The target was a carrier domain-containing protein from Alphaproteobacteria.

Target sequence: MSAPDLMSVQKNLLAYLIENSGVNVSGGIDPEENLLDSGILDSLGIAEVTEYMEKEFGIAIDEDEITSQNYKTLNALSGFCHSKITSAAA

Starting binder sequence: MNKLMRYAFIALKNILGGILLRAVDEELFERIEEMVENGSDSEEDEKEFKSLVKEMEKKIKEYKKSQ

This is the structural model for those sequences.
């Protein structure tokens, strides 16, 4: 009931990526843009956003879940994070 | 720190799962793997690990460019 909805999660992660990206994304990030190919997320960035999501939302992310499918786009990352939140709330 | 290192190593492997990292640079891959396996609590080790990962990513980009 009090868990953030998908759009709230996406806005949070967008702000995080803009603030913490190694590339200039001050114009924003298209939710379907490939974060990996564009350089918005590199391996260290993936590790850091994973720890950020765990701390910010009180979730645990398994190592098997760190995949290109889950991290490839803002839409994918947000959906993955939101699913972890809703599973933890259950 | 140990969690960050493990996550970054897994990201290297899972994101680049279609490429053999050893073929890109075997010695560099093994240095990174050793740091993850040994773990670390020091800021010096964190700095070194991040440097090695950035170097590996640079070499991966160069490898893909040559194909």
């Amino acid at each position: 009931m009090s868990a953030p909805d998908l759009m709230s999660v996406q806005k949070n992660l967008l702000a995080y990526l803009i603030e913490n990206s190694g590339v200039n994304v001050s114009g924003g990030i298209d939710p379907e843009e490939n974060l990996l190919d564009s350089g918005i997320l590199d391996s260290l960035g993936i590790a850091e956003v994973t720890e950020y999501m765990e701390k910010e939302f009180g979730i645990a992310i398994d190592e098997d879940e760190i995949t290109s499918q889950n991290y490839k786009t803002l839409n994918a990352l947000s959906g993955f994070c939101h699913s972890k939140i809703t599973s933890a709330a259950a | 720190m140990n969690k960050l290192m493990r996550y970054a190593f897994i990201a290297l492997k899972n994101i680049l799962g279609g490429i053999l990292l050893r073929a890109v640079d075997e010695e560099l891959f093994e240095r990174i793997e050793e740091m993850v396996e040994n773990g670390s609590d020091s800021e010096e080790d964190e700095k070194e690990f991040k440097s090695l990962v950035k170097e590996m990513e640079k070499k991966i980009k160069e490898y893909k460019k040559s194909q």

All structures here were predicted, and every change in binding was calculated from them rather than measured.

## Candidate 1

A11->G + E57->V was strongly disfavored by the calculation. In the starting binder, A11 on helix 1 rested against target S43 and I46, while E57 on helix 4 hydrogen-bonded to both the side chain and backbone of target S43. The mutant could not be placed reliably on the target. Glycine removes a packing methyl group and valine cannot make side-chain hydrogen bonds, so either mutation could have been responsible. The starting sequence remained the working design.

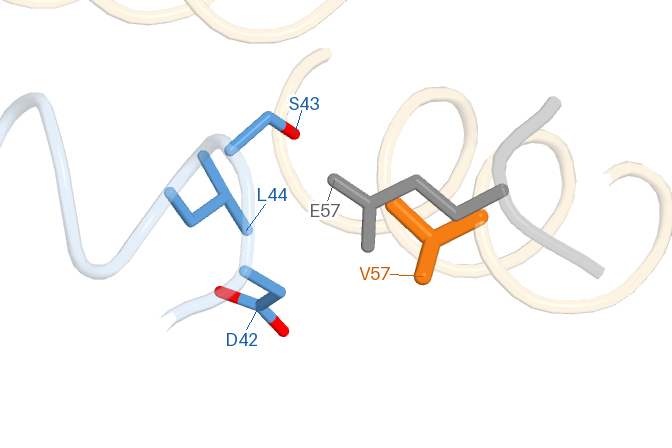
E57->V beside target D42, S43 and L44, with the old side chain in gray, the new one in orange and target residues in blue. The close-ups each come from a single predicted structure, whose polar contacts are dashed; the text counts only contacts that most of the models share.

## Candidate 2

Predicted affinity decreased sharply with I10->T + N14->I. On helix 1, I10 had touched target E63 and I66, and threonine kept only I66. N14 had just grazed target I66, whereas isoleucine lay against I66, T67 and S68. Meanwhile, neighboring binder I15 lost target L36. The added packing may have disturbed the seating of the helix, though the two mutations were not separated.

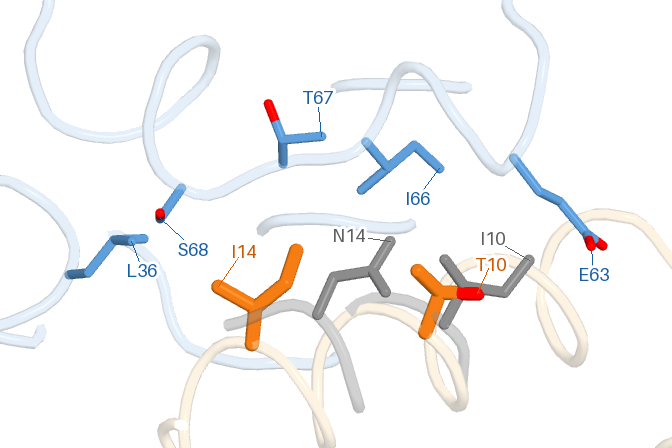
I10->T + N14->I with target L36, E63, I66, T67 and S68.

## Candidate 3

The calculation heavily disfavored K3->T + E57->R. No dependable binding arrangement emerged. The mutations removed the lysine that formed a salt bridge with target E54 and the glutamate that hydrogen-bonded to target S43. Arginine might seem a better neighbor for the acidic target D42, but it cannot accept hydrogen bonds as a carboxylate does, and any gain from its charge was not enough to rescue this pair.

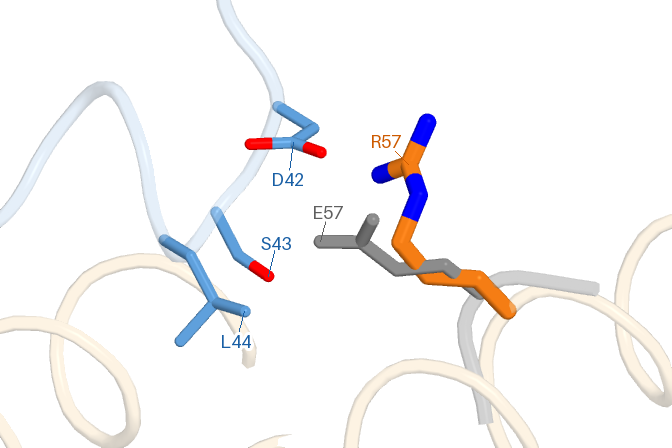
E57->R near target D42, S43 and L44.

## Candidate 4

I10->A increased predicted affinity and was carried into the working design. Alanine stayed against target E63 and gave up I66, while binder N14 gained a hydrogen bond to the E63 backbone. The smaller side chain probably let helix 1 settle more comfortably, and alanine also suits a helix better than a beta-branched residue does. The gain came even though binder I15 lost target I46 and binder K50 lost its salt bridge to target E48.

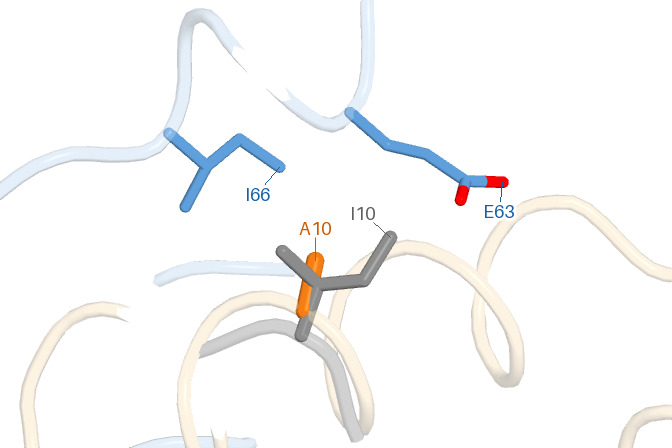
I10->A facing target E63 and I66.

## Candidate 5

With I15->G, predicted affinity decreased. The helix 1 isoleucine had covered target L36, I66, T67 and S68, and glycine held no lasting contact there. The hydrogen bond from binder N14 to the target E63 backbone also disappeared, as did the contact between binder L16 and target S43. This suggested that I15 both buried a partly hydrophobic patch and steadied its neighbors.

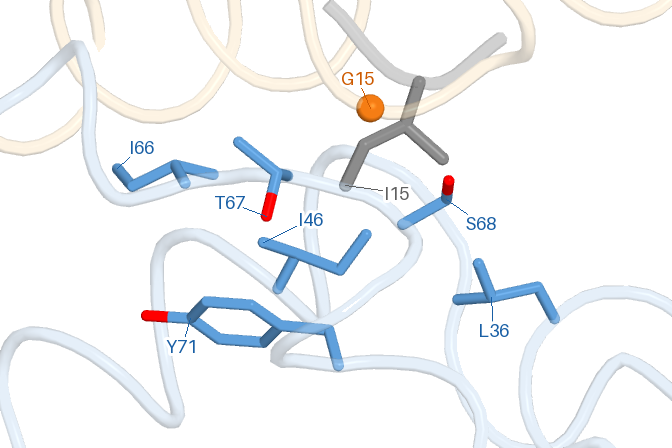
I15->G among target L36, I46, I66, T67, S68 and Y71.

## Candidate 6

A10->G + F49->Y was disfavored. Without its methyl group, binder position 10 left target E63 and only brushed I66. On helix 4, F49 had a marginal contact with target L44 that tyrosine did not sustain. Binder I15 and L16 also lost target I66 and S43, respectively. Glycine may have loosened helix 1, but a cost from the tyrosine could not be excluded.

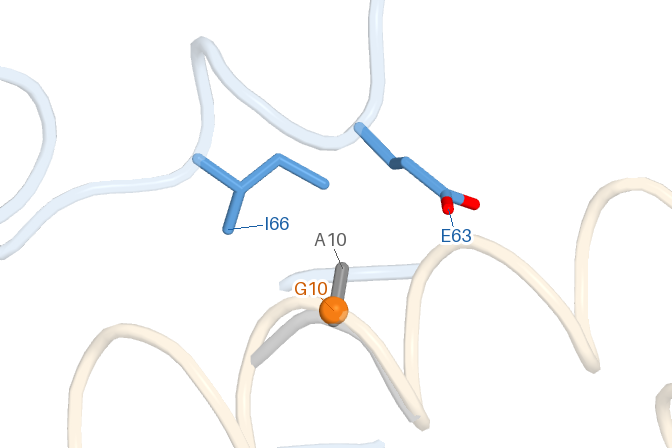
A10->G next to target E63 and I66.

## Candidate 7

The single mutation V53->F lowered predicted affinity. Both valine and phenylalanine at this helix 4 position leaned on target L44, so the contacts did not explain the difference. One possibility was that the aromatic ring was too bulky for a space that valine already filled.

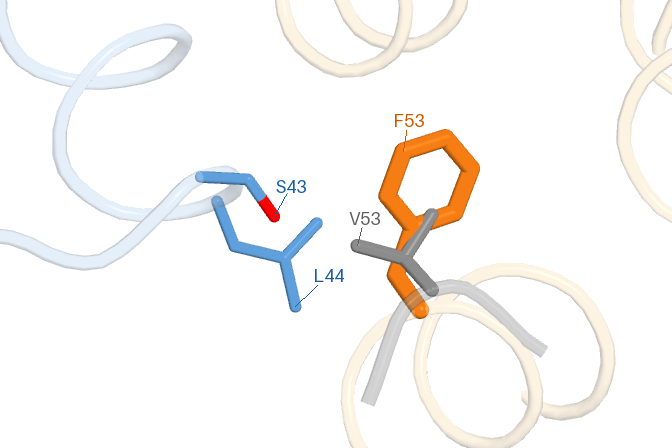
V53->F alongside target S43 and L44.

## Candidate 8

K3->H + L4->V + A10->R + L12->N produced a large decrease in predicted affinity. All four sites lay on helix 1: K3 had paired with target E54, L4 had covered target A47, E48 and E51, A10 had met target E63, and L12 had met target S43. The mutant's placement was too uncertain to assign new contacts. Losing a salt bridge, trimming hydrophobic surface and crowding position 10 were all plausible causes.

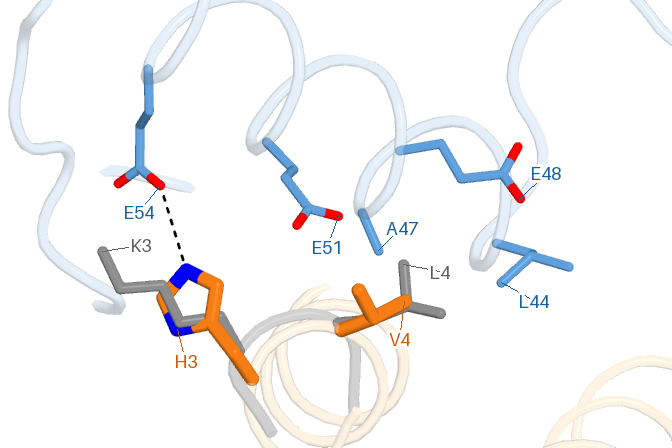
K3->H + L4->V with target L44, A47, E48, E51 and E54.

## Candidate 9

The calculation disfavored L4->K + S66->K. Lysine at binder position 4 retained the packing and backbone hydrogen bond with target E51 but lost A47 and E48, and it formed no salt bridge despite the nearby glutamates. Binder position 66, at the end of helix 4, had no persistent target contact in either form. Reduced nonpolar packing at position 4 therefore seemed the likelier cause.

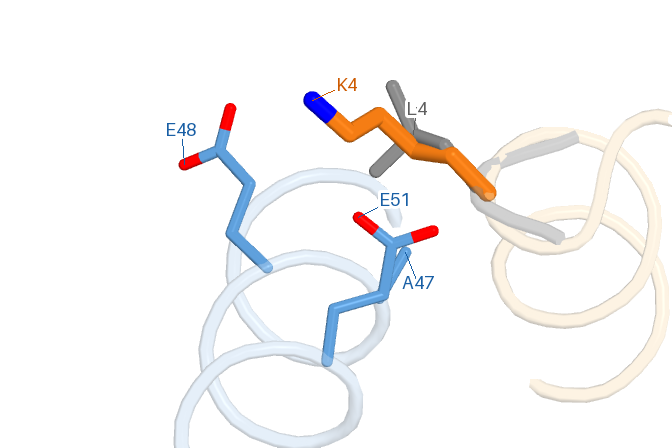
L4->K opposite target A47, E48 and E51.

## Candidate 10

Predicted affinity was essentially unchanged by N14->L + K54->S, and neither mutation was kept. Binder N14 had hydrogen-bonded to the backbones of target E63 and I66; leucine instead lay on I66, T67 and S68. On helix 4, serine scarcely reached target L44, which K54 had packed against. Binder A10 lost target E63, and binder I15 exchanged target L36 and I66 for S43. New packing may have roughly offset the losses, so the N14 hydrogen bonds appeared replaceable.

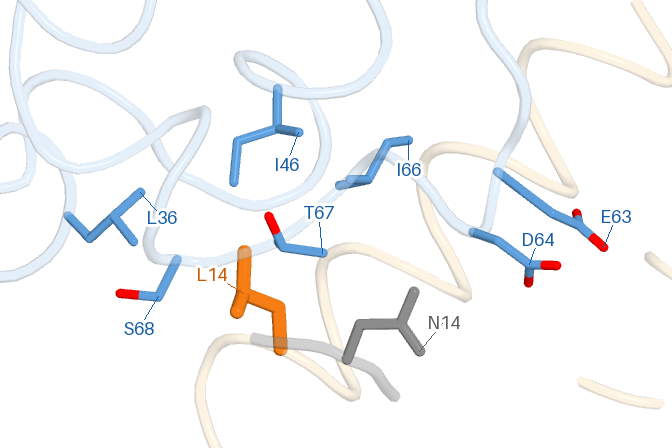
N14->L with target L36, I46, E63, D64, I66, T67 and S68.

## Candidate 11

L4->V + I15->N decreased predicted affinity. The shorter valine reached only target E51 and lacked the backbone hydrogen bond, while asparagine kept none of the hold that I15 had on target L36, I66, T67 and S68. Other helix 1 contacts went too: Y7 packing with target E51, and both A10 packing and the N14 hydrogen bond with target E63. The helix seemed to depend on hydrophobic support near its ends.

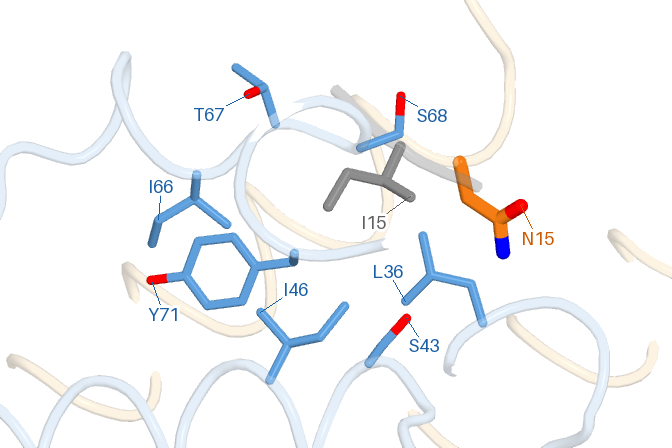
I15->N among target L36, S43, I46, I66, T67, S68 and Y71.

## Candidate 12

The helix 4 pair K50->Y + E57->T was disfavored by the calculation. Tyrosine sat against target L44 as lysine had. Threonine removed a negative charge near target D42, but it only skimmed S43 and made neither hydrogen bond. Binder I15 regained target I46. The missing S43 bonds offered the simplest explanation, although the ring at position 50 may have contributed.

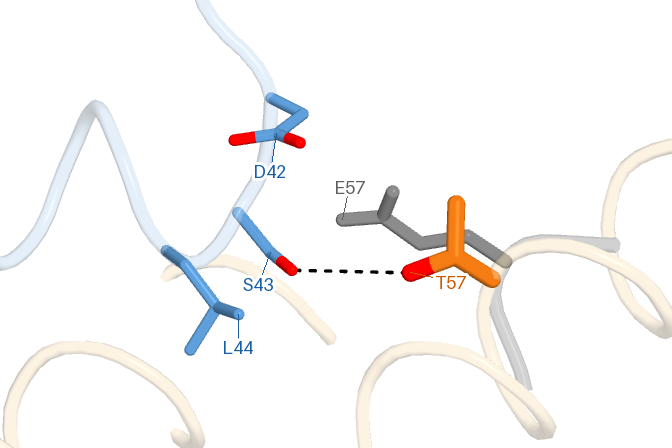
E57->T beside target D42, S43 and L44.

## Candidate 13

L4->F + Y7->T was favored, and both mutations joined I10->A in the working design. Phenylalanine kept target A47 and E48, released E51 and reached the hydrophobic L44. Threonine retained target A47, T50 and I66 but gave up the tyrosine's other contacts, including hydrogen bonds to E54 and the I61 backbone. Binder K3 now bonded to that backbone, while binder I15 lost target I66 and binder L16 lost target S43. Shifting bulk from position 7 to position 4 may have improved the fit of helix 1, but neither mutation was tested alone.

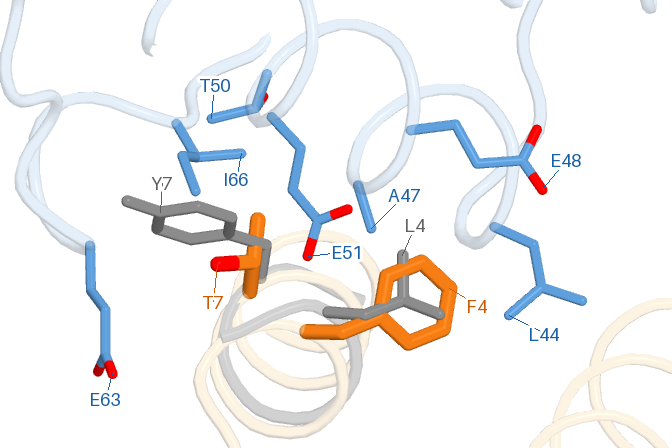
L4->F + Y7->T against target L44, A47, E48, T50, E51, E63 and I66.

## Candidate 14

Predicted affinity fell with I15->V. Valine kept the isoleucine's contacts with target L36, T67 and S68 and added I46 and I66, so lost partners could not account for the result. Perhaps the shorter side chain drew the helix into a less favorable position. Touching more residues did not by itself make a better design.

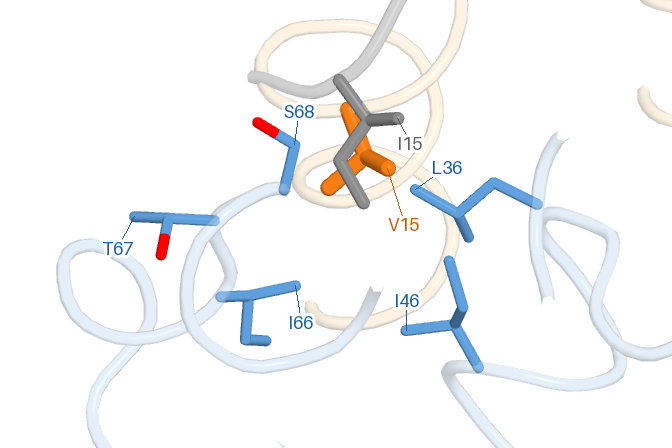
I15->V with target L36, I46, I66, T67 and S68.

## Candidate 15

R6->H + K50->W was strongly disfavored. On helix 1, the salt bridge from R6 to target E63 became a hydrogen bond and a packing contact. Histidine is shorter and usually neutral, so it probably complemented that carboxylate less well. Tryptophan at binder position 50 stayed on target L44 without finding another partner, and its bulk may have added to the penalty.

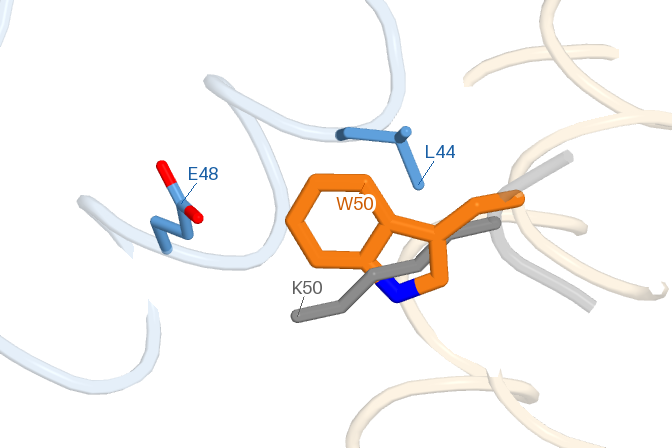
K50->W near target L44 and E48.

## Candidate 16

E57->G alone caused a steep decrease in predicted affinity. Glycine lost both hydrogen bonds to target S43 and was left in only faint contact with it. Neither removing the like charge near target D42 nor new contacts from binder I15 to target I46, I66 and Y71 compensated. Together with the earlier replacements of E57, this pointed to the S43 bonds as an anchor, though glycine may also have weakened helix 4.

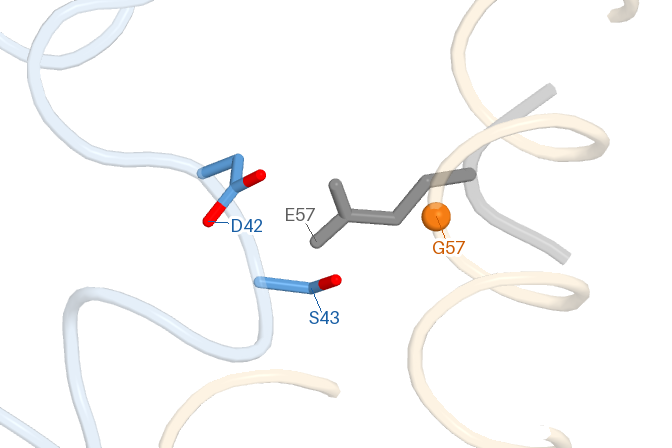
E57->G next to target D42 and S43.

## Candidate 17

The calculation favored G18->E + I19->A + K58->R + S66->A, and all four entered the working design. Binder positions 18 and 19 on helix 2 and 58 and 66 on helix 4 made no sustained target contact before or after. Elsewhere, binder E57 was no longer close to target D42, and binder K3 lost its bond to the target I61 backbone. The contacts gave no clear explanation. Reduced charge repulsion or more stable helices were possible, with no single mutation identifiable as the cause.

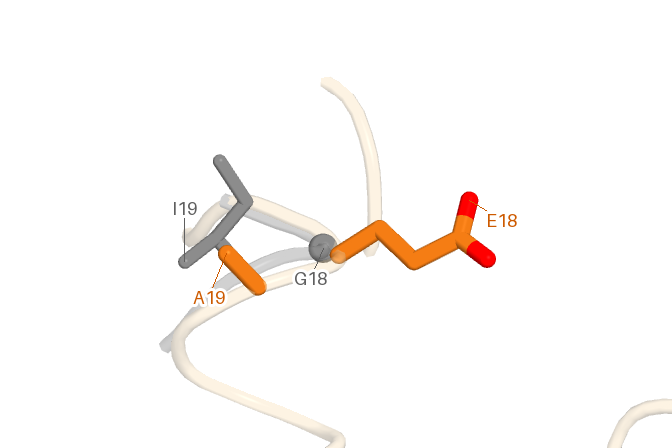
G18->E + I19->A, with no target residue near enough to be drawn.

## Candidate 18

E27->P left predicted affinity about level and was not retained. Neither residue at this helix 3 position engaged the target. Proline often disrupts helices, but the calculation showed no clear penalty at this site away from the interface.

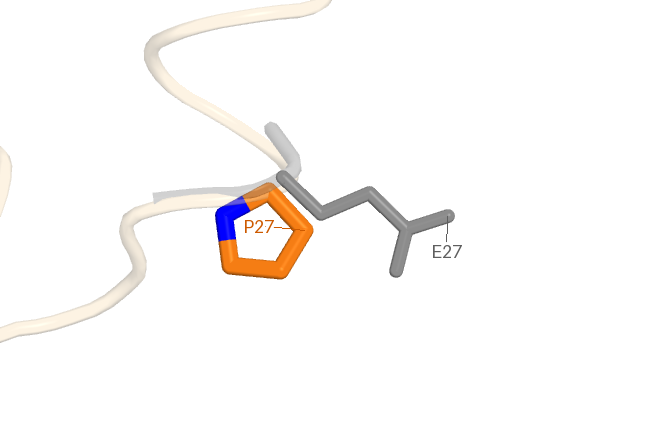
E27->P, with no target residue close enough to appear.

## Final design

Candidate 17 was the best design overall, with a large increase in predicted affinity over the start and a confidently modelled interface. It carried L4->F + Y7->T + I10->A + G18->E + I19->A + K58->R + S66->A.

Final binder sequence: MNKFMRTAFAALKNILGEALLRAVDEELFERIEEMVENGSDSEEDEKEFKSLVKEMERKIKEYKKAQ

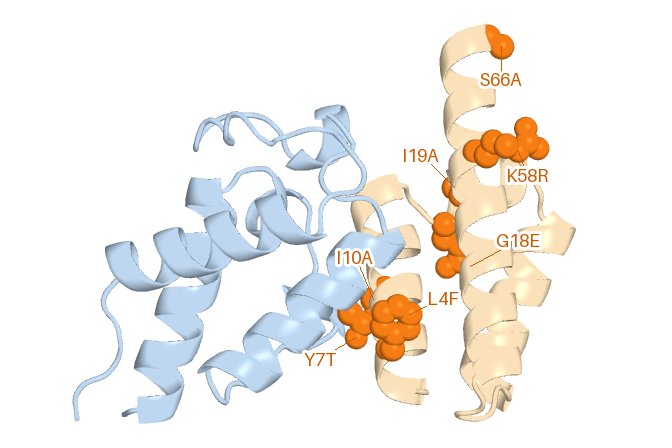
The final complex, with the target in pale blue, the binder in pale orange and side chains that differ from the start as orange spheres.

## What the predictions favored

The predictions favored a binder that met this target with helices 1 and 4. Helix 1 did best with substantial hydrophobic side chains near both ends: F4 over target L44, A47 and E48, and I15 against target L36 and T67. Compact residues lay between them, with T7 on target A47, T50 and I66, A10 on target E63, and A11 on target S43 and I46. The benefit of A10 was isolated, whereas F4 and T7 were supported only as a pair. Positively charged K3 and R6 complemented target E54 and E63. Binder N14 bonded to the target backbone, although leucine was tolerated there in combination with K54->S.

On helix 4, the clearest preference was for glutamate at position 57, hydrogen-bonded to target S43 despite the neighboring acidic D42. Binder K50, V53 and K54 surrounded target L44 with aliphatic surface.

The calculation disfavored every candidate that replaced binder E57, shortened I15, or put an aromatic ring at position 50 or 53. It also disfavored combinations that removed K3 or R6, placed glycine at 10 or 11, or used valine or lysine at 4, although those individual costs were never separated.